The target was a lipocalin/cytosolic fatty-acid binding domain-containing protein from Lacertinae.

Target sequence: MKFWVTGLGLAFLYAAHAMRYDFKKCDPNKQFPKTWYTQIFATNSTLLSDYLDGMSMVAANLTITKDGNFNVSSTLPTPYGCLKMDMAFTKGKDGMYTCNSEWGKGVVLDGVTDCKSYCVVTAAHTRDGVMSVYLTLYGIAKIPTRESKQIFAKQFAKMGLEEKYLVQFPPEVACAD

Starting minibinder: SIVERLAKSSSGELGRLAEELKELMESMGPEFESMKEQVEEWLQRIHEKYPDDEEAMRISVRYAIFFILLQFALFFSFQ

Here is the predicted structure of the unmutated complex.
Amino acid sequence: MKFWVTGLGLAFLYAAHAMRYDFKKCDPNKQFPKTWYTQIFATNSTLLSDYLDGMSMVAANLTITKDGNFNVSSTLPTPYGCLKMDMAFTKGKDGMYTCNSEWGKGVVLDGVTDCKSYCVVTAAHTRDGVMSVYLTLYGIAKIPTRESKQIFAKQFAKMGLEEKYLVQFPPEVACAD
Amino acid sequence: SIVERLAKSSSGELGRLAEELKELMESMGPEFESMKEQVEEWLQRIHEKYPDDEEAMRISVRYAIFFILLQFALFFSFQ
């Protein structure tokens, strides 16, 4: 009930048909399976930003099923070993995925990619009437290319994000198992 | 569950973080049950490998919260 009321009022602003132009140009079979790294991240979310300091680069292995669904197996290095999370995304009849939680609803506002080596995604999420913006640079290498960093910087300025909530995740942290 | 035990029986920063993690996991729908199980299993392994190490548990809970929150941010990016 609560997040449906919040989502309804804001849904017209963040509709599911939001700007995913560059993503729609890509052949998903050529992008998967690959390991993608969360290289650079920025947000205005006060909740998430409190946890950014000291964190490591996440590696995600994406696979797509023949039904058009996809699985994400993510790994976060920590001083006490690797934390792994698996998520399965089921494509709905309208091609959309929805979060069934009270945490809120999100939408992709923009995406820029070369369809093979980097992806810059702008997303928004609304919870309790507060909108948070997430800007992420994904890449297939641990070190971002100059081109992808320039695209990220352009989006960063466009969204008016503050530098204090920007982090370039360190690429080298050992996992102890 | 270890998260419930930590939230109930721990004080200070670990207790606060454990309560935050508990609330975050309770807010997640059934499609995230696998992720919740993976967090519980990982924290249980940390408890068994580093018994009575409150700092190790505190740091691990903080990482779990970060990872869940980041996964939601990344999930919105893949829709």

All structures and binding effects here were computed, and would need experiments to confirm them.

The R45K+A64S+F67L+Q71R variant was predicted to be a weaker binder than the starting design, which remained the running best. Binder Phe67 had lain across the target's strands, and the smaller leucine no longer reached target Ser74, Thr75 or Lys84. Binder Arg71 lost the hydrogen bond that glutamine had made to target Ser74. Binder positions 45 and 64 had little or no contact, so the looser fit against the strands was the likelier cause.

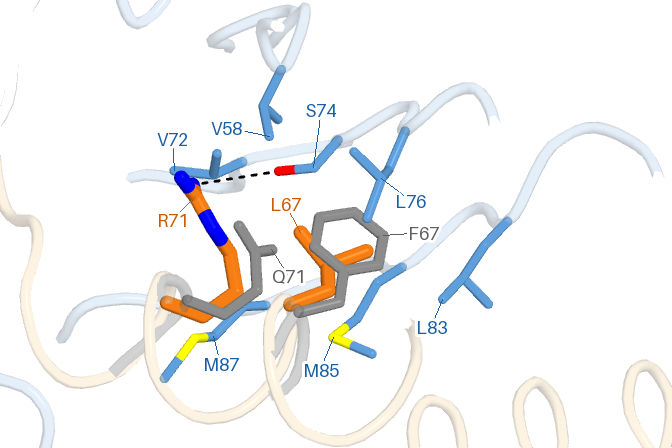
F67L and Q71R near target Ser74, Leu76 and Met87, with old side chains gray, new ones orange and target residues blue. Only one of the repeated predictions is pictured each time, with dashes for its possible hydrogen bonds; the description keeps to bonds found in a majority of the models.

Given S60L+F72S, the design was expected to fall short of the running best in binding the target. Binder Leu60 rested on target Tyr80, which serine had only grazed. Binder Ser72 still met target Trp103, but offered far less nonpolar surface than phenylalanine. That loss may have outweighed the added packing, although neither edit was tested alone.

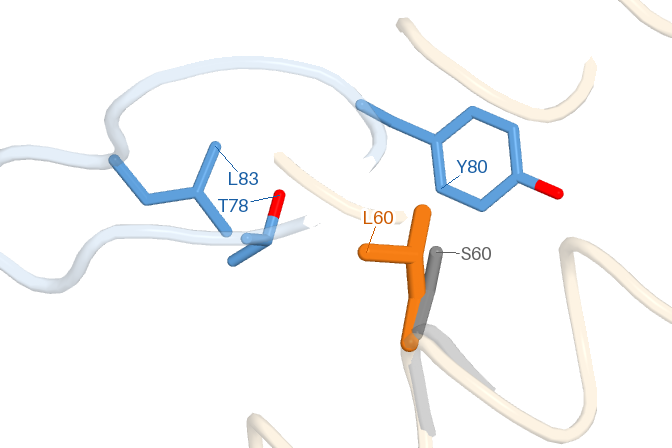
S60L near target Thr78, Tyr80 and Leu83, with the old binder overlaid on the new pose.

R62L+F66Y: a worse binder, by prediction. Binder Leu62 kept arginine's packing against target Tyr51 and Met55, but could not replace its hydrogen bonds to the backbone of target Asp50 and Asp53. Binder Tyr66 bonded to the backbone of target Ser56 and reached Phe41, while leaving Tyr51 and Leu52. The new polar contact apparently did not repay these losses.

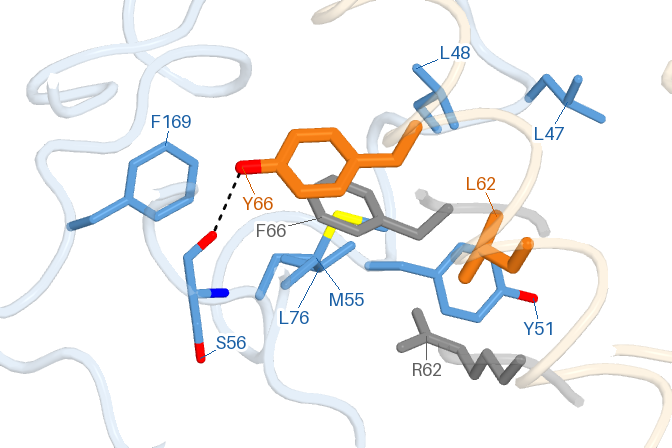
F66Y and R62L among target Tyr51, Met55, Ser56 and Phe169.

Predicted affinity for S27A+Q71L showed no real departure from the running best, and the edits were not kept. Binder Leu71 gave up the hydrogen bond to target Ser74 but lay against both Met85 and Met87, suitable partners for an aliphatic side chain. Binder position 27 lost its backbone hydrogen bond with target Glu102. Extra nonpolar contact may have offset the missing bonds.

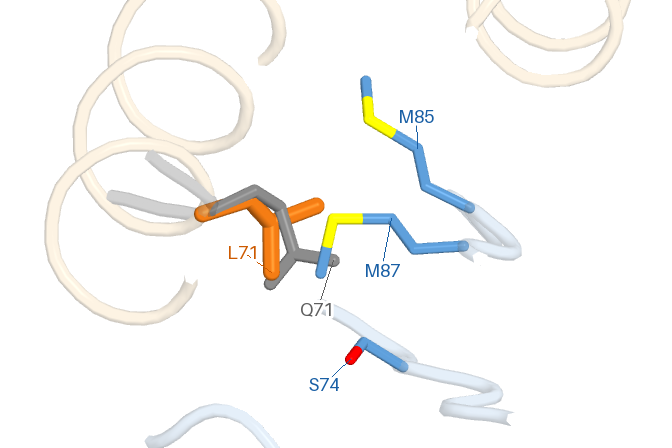
Q71L beside target Ser74, Met85 and Met87.

The L24A+K49R variant was modelled as a weaker binder than the running best. In the binder's second helix, Ala24 still touched target Trp103, though a methyl group can cover less of an indole ring than leucine can. Binder position 49 lost only a glancing contact with target Asp177, making reduced cover of the tryptophan the more plausible explanation.

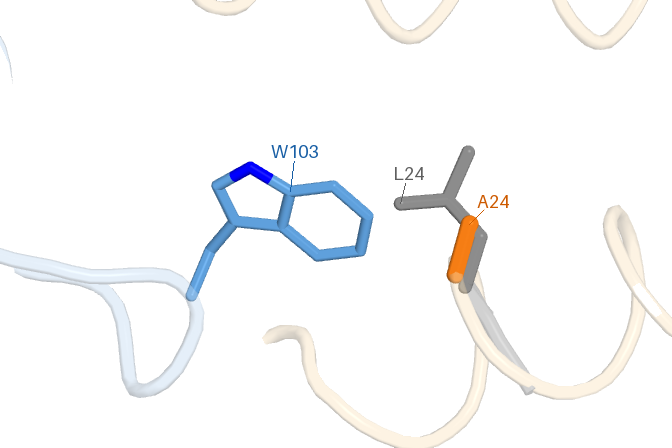
L24A against target Trp103.

Given L24I+Y63H, the design was expected to surpass the running best in binding, and both edits were carried forward. Binder Ile24 kept a bulky aliphatic group on target Trp103. In the binder's fourth helix, His63 retained target Met55, Leu76 and Thr78, but lost tyrosine's contact with Pro79 and its bond to the Gly54 backbone. Meanwhile binder Ile59 reached target Pro79, and binder Trp42 gained a hydrogen bond to the backbone of target Cys82. The smaller ring may have let its neighbours settle against this part of the target.

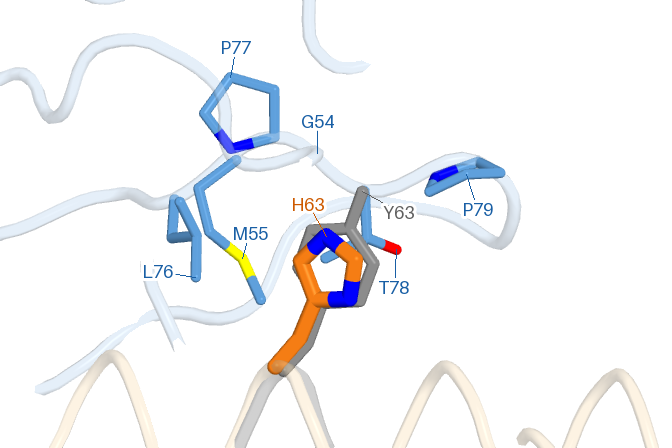
Y63H with target Gly54, Met55, Leu76, Thr78 and Pro79.

F66M+Q71S: a far worse binder in the prediction. Binder Phe66 had occupied a hydrophobic patch formed by target Leu48, Tyr51, Leu52, Met55, Leu76 and Phe169, and the narrower methionine missed Leu48 and Phe169. Binder Ser71 made no bond to target Ser74 and scarcely reached Met85 or Met87. Together the edits probably left the core of the interface underfilled.

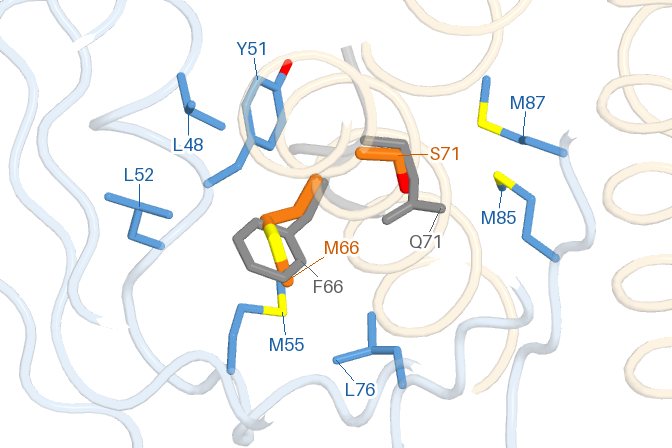
F66M and Q71S with target Leu48, Tyr51, Leu76, Met85 and Met87.

Computed affinity for S34L+F67Y declined from the running best. Binder Tyr67 kept most of phenylalanine's packing and added hydrogen bonds to target Ser74 and the Thr75 backbone, while binder Leu34 came up against target Asp86. The contacts alone did not explain the decline. Burying a hydroxyl, or placing leucine against a carboxylate, may have cost favourable interactions with water.

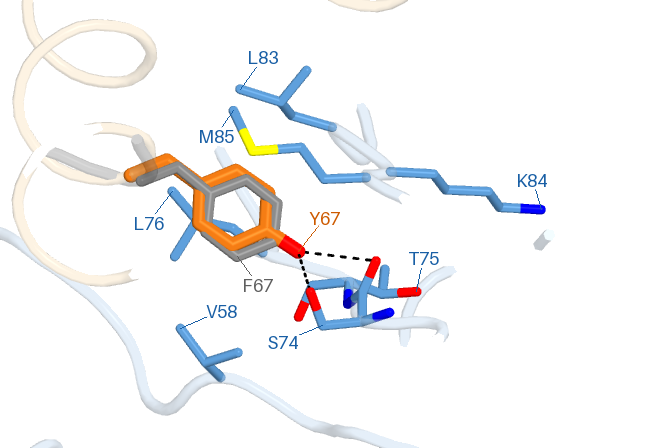
F67Y against target Val58, Ser74, Thr75 and Leu83.

The P30V+S34P+L69Y+F72M variant was predicted to bind about as well as the running best, and was not adopted. Binder Tyr69 met the same target residues as leucine had, namely Leu47, Leu48, Tyr51 and Trp103, and binder Met72 stayed on that tryptophan. Binder Val30 and Pro34 made no lasting contact. The surface around target Trp103 seemed to accept large side chains of different shapes.

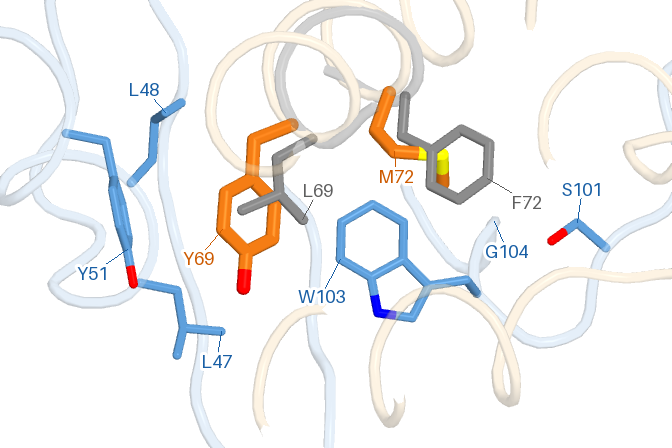
L69Y and F72M near target Leu47, Leu48, Tyr51 and Trp103.

Given F32N+W42I+H63Y+A64V, the design was expected to fall far short of the running best in binding. Binder Ile42 held target Leu83 but lost tryptophan's contacts with Thr78 and Cys82. Binder Asn32 left target Cys99 and Ser101 for Met87 and the Ala88 backbone, while binder Val64 made little contact. Binder Tyr63 regained its bond to target Gly54, but the pose shifted. Removing aromatic rings at separate sites may have unseated the binder.

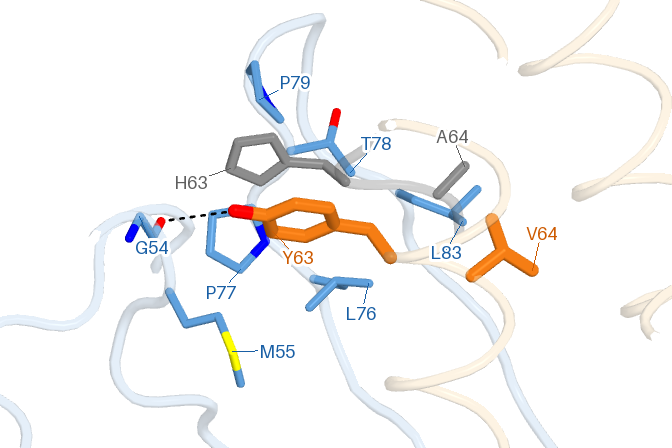
H63Y and A64V near target Gly54, Met55, Leu76 and Leu83.

A64L+L69Y+Q71E+F72Y: essentially no change in predicted binding, so the running best stood. In a shifted pose, binder Leu64 leaned on target Leu83, and binder Tyr72 added a hydrogen bond to target Ser101. Binder Tyr69 exchanged the target helix carrying Leu47, Leu48 and Tyr51 for Tyr134. Binder Glu71 kept the bond to target Ser74 but lost the nearby methionines. Gains and losses appeared to cancel.

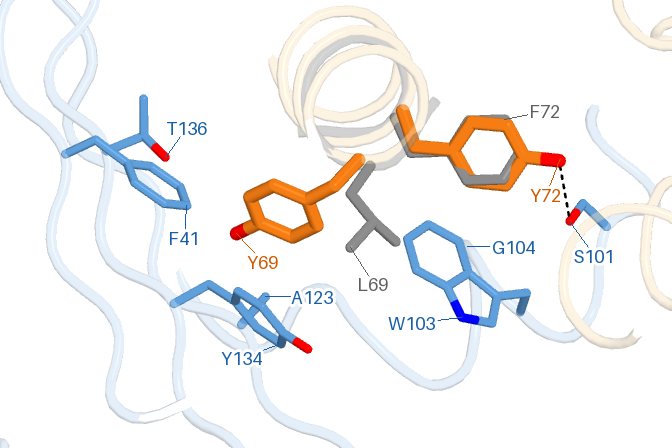
L69Y and F72Y near target Ser101, Trp103 and Tyr134, with the old binder overlaid on the new pose.

Modelled affinity for E20K+A56V+L69K+F76N stayed about level with the running best, which was retained. Binder Lys20 lost glutamate's hydrogen bond to target Tyr51, and binder Val56 remained on target Tyr80. Binder Lys69 and Asn76 traded some or all of their predecessors' packing for bonds to the backbone of target Leu47 and Gly104, respectively. These positions seemed to tolerate polar groups that found a partner.

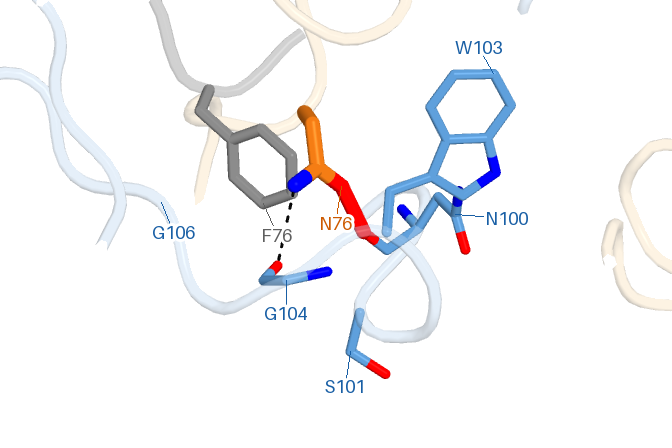
F76N near target Trp103, Gly104 and Gly106, with the old binder superimposed on the new pose.

The W42N+F66V variant was a weaker binder than the running best in the prediction. Binder Val66 fell short of target Leu48, Leu76 and Phe169. Binder Asn42 bonded to the backbone of target Lys84 but lost Thr78 and Cys82, and the pose moved. Both edits replaced a broad ring with a small group, which probably removed more packing than a new hydrogen bond could make up.

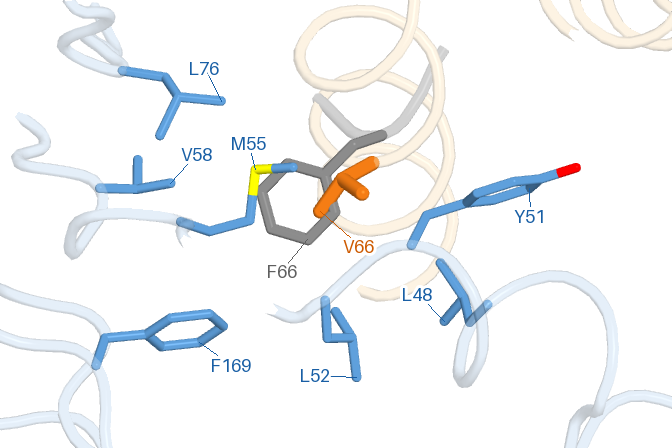
F66V among target Leu48, Tyr51, Leu52, Met55, Leu76 and Phe169.

Given Y50M+I59M+R62W+S77N, the design was expected to bind far more weakly than the running best. Binder Trp62 bonded to the backbone of target Leu48 in place of Asp50 and Asp53. The pose shifted, and target Tyr51 lost binder Leu17, Ile65 and Phe66 while gaining binder Met59. Binder Met50 stayed on target Tyr80, and binder Asn77 left target Val121 for Phe23, Thr113 and Cys119. Crowding by the indole was one possible cause.

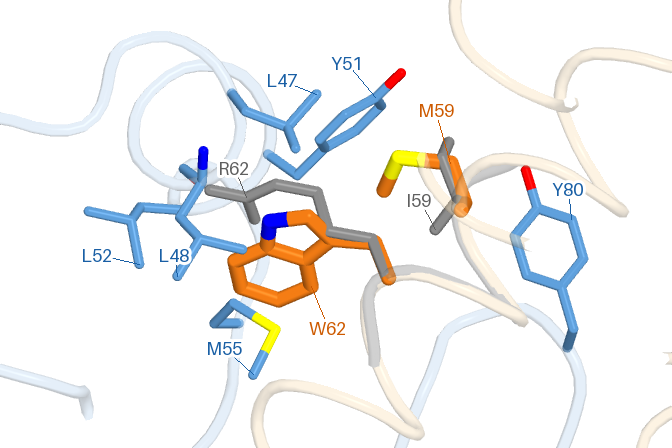
R62W and I59M near target Leu48, Tyr51 and Tyr80, with the old binder overlaid on the new pose.

E20S+S27P+I46V+H63N: a much worse binder, as modelled. Each shortened binder side chain lost something: Ser20 the bond to target Tyr51, Val46 the contact with target Tyr80, and Asn63 the contact with target Met55. Binder Pro27 touched target Trp103, but proline lacks a backbone amide hydrogen and may have disturbed the second helix. The pose also moved, and no single edit could be blamed.

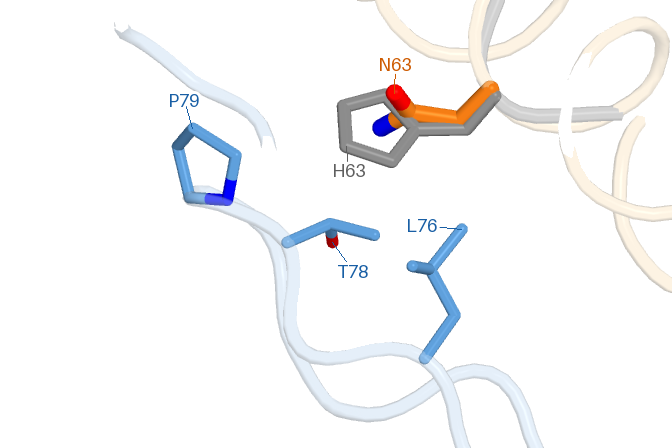
H63N near target Leu76, Thr78 and Pro79, with the old binder superimposed on the new pose.

Predicted affinity for L17E+W42F+A73I+S77H improved over the running best, and this design took its place. Where binder Ser77 had touched only target Val121, histidine also packed against target Tyr138 and hydrogen-bonded to it. Binder Phe42 preserved aromatic packing on target Thr78, Cys82 and Leu83, while binder Arg45 took over the bond to the Cys82 backbone. Binder Glu17 stayed on target Tyr51, and binder Ile73 kept target Tyr134 but lost Phe41. Histidine's longer reach was a plausible source of the gain, though it was not isolated.

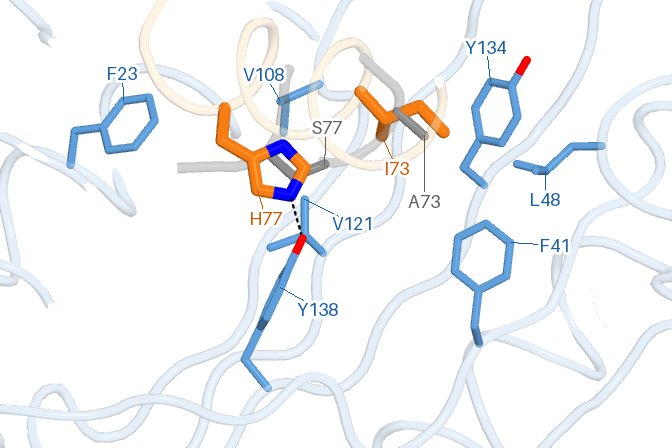
S77H and A73I with target Phe41, Val121, Tyr134 and Tyr138.

The H63Y+L70F+I73P+H77S variant was predicted to be a weaker binder than the running best. Binder Ser77 lost target Tyr138, and binder Pro73, although still on target Tyr134, probably strained the fourth helix. Binder Phe70 added target Thr38 and Phe169, and binder Tyr63 recovered target Gly54 and Pro79, but these contacts apparently did not compensate.

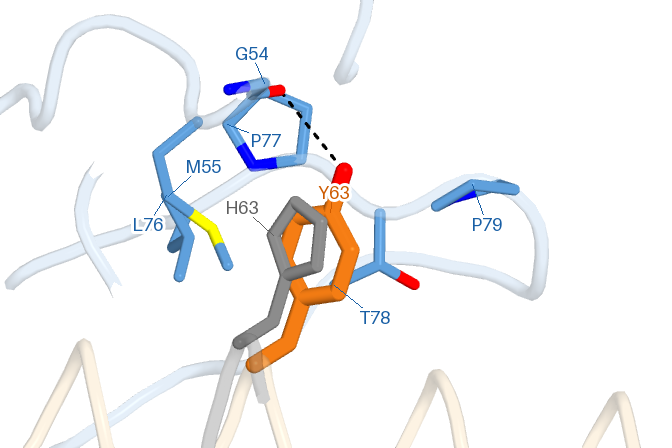
H63Y with target Gly54, Met55, Leu76, Thr78 and Pro79.

The best design overall carried L17E+L24I+W42F+Y63H+A73I+S77H. It was predicted to bind better than the starting design, with a confidently modelled interface.

Final sequence: SIVERLAKSSSGELGREAEELKEIMESMGPEFESMKEQVEEFLQRIHEKYPDDEEAMRISVRHAIFFILLQFILFFHFQ

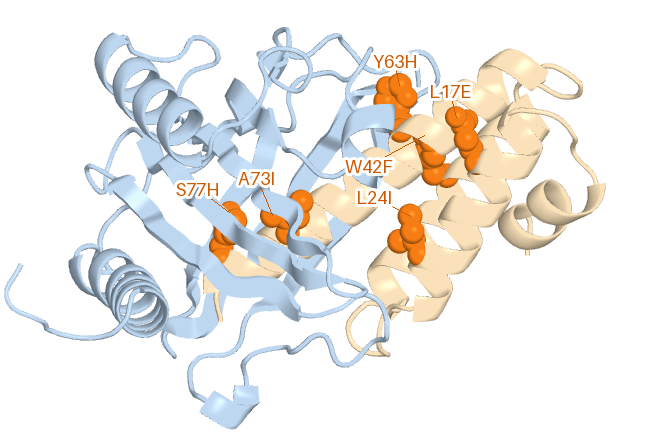
The whole final complex, with the target pale blue, the binder pale orange and side chains that differ from the start as orange spheres.

The predictions favoured a binder whose fourth helix laid large hydrophobic side chains against the target. Binder Phe66 suited the patch around target Leu52, Met55 and Phe169, and binder Phe67 the strands around target Leu76 and Leu83. Every design that replaced either fared worse, even with tyrosine, though always alongside other edits. Also favoured were binder Arg62 for bonding to the target backbone at Asp50, binder His63 against target Met55 and Thr78, and binder His77 reaching target Tyr138. Outside that helix, the preferred side chains were an aromatic ring at binder position 42, beside target Cys82, and a bulky aliphatic group at binder position 24, on target Trp103.

Other binder positions allowed more freedom. Predicted binding held in designs with leucine or glutamate at 71, tyrosine or lysine at 69, methionine or tyrosine at 72, and asparagine at 76. The predictions argued against replacing the rings at 42, 63, 66 and 67 with nonaromatic side chains, cutting 71 or 72 down to serine, putting proline at helical contact positions 27 or 73, and giving up central packing for an extra hydrogen bond.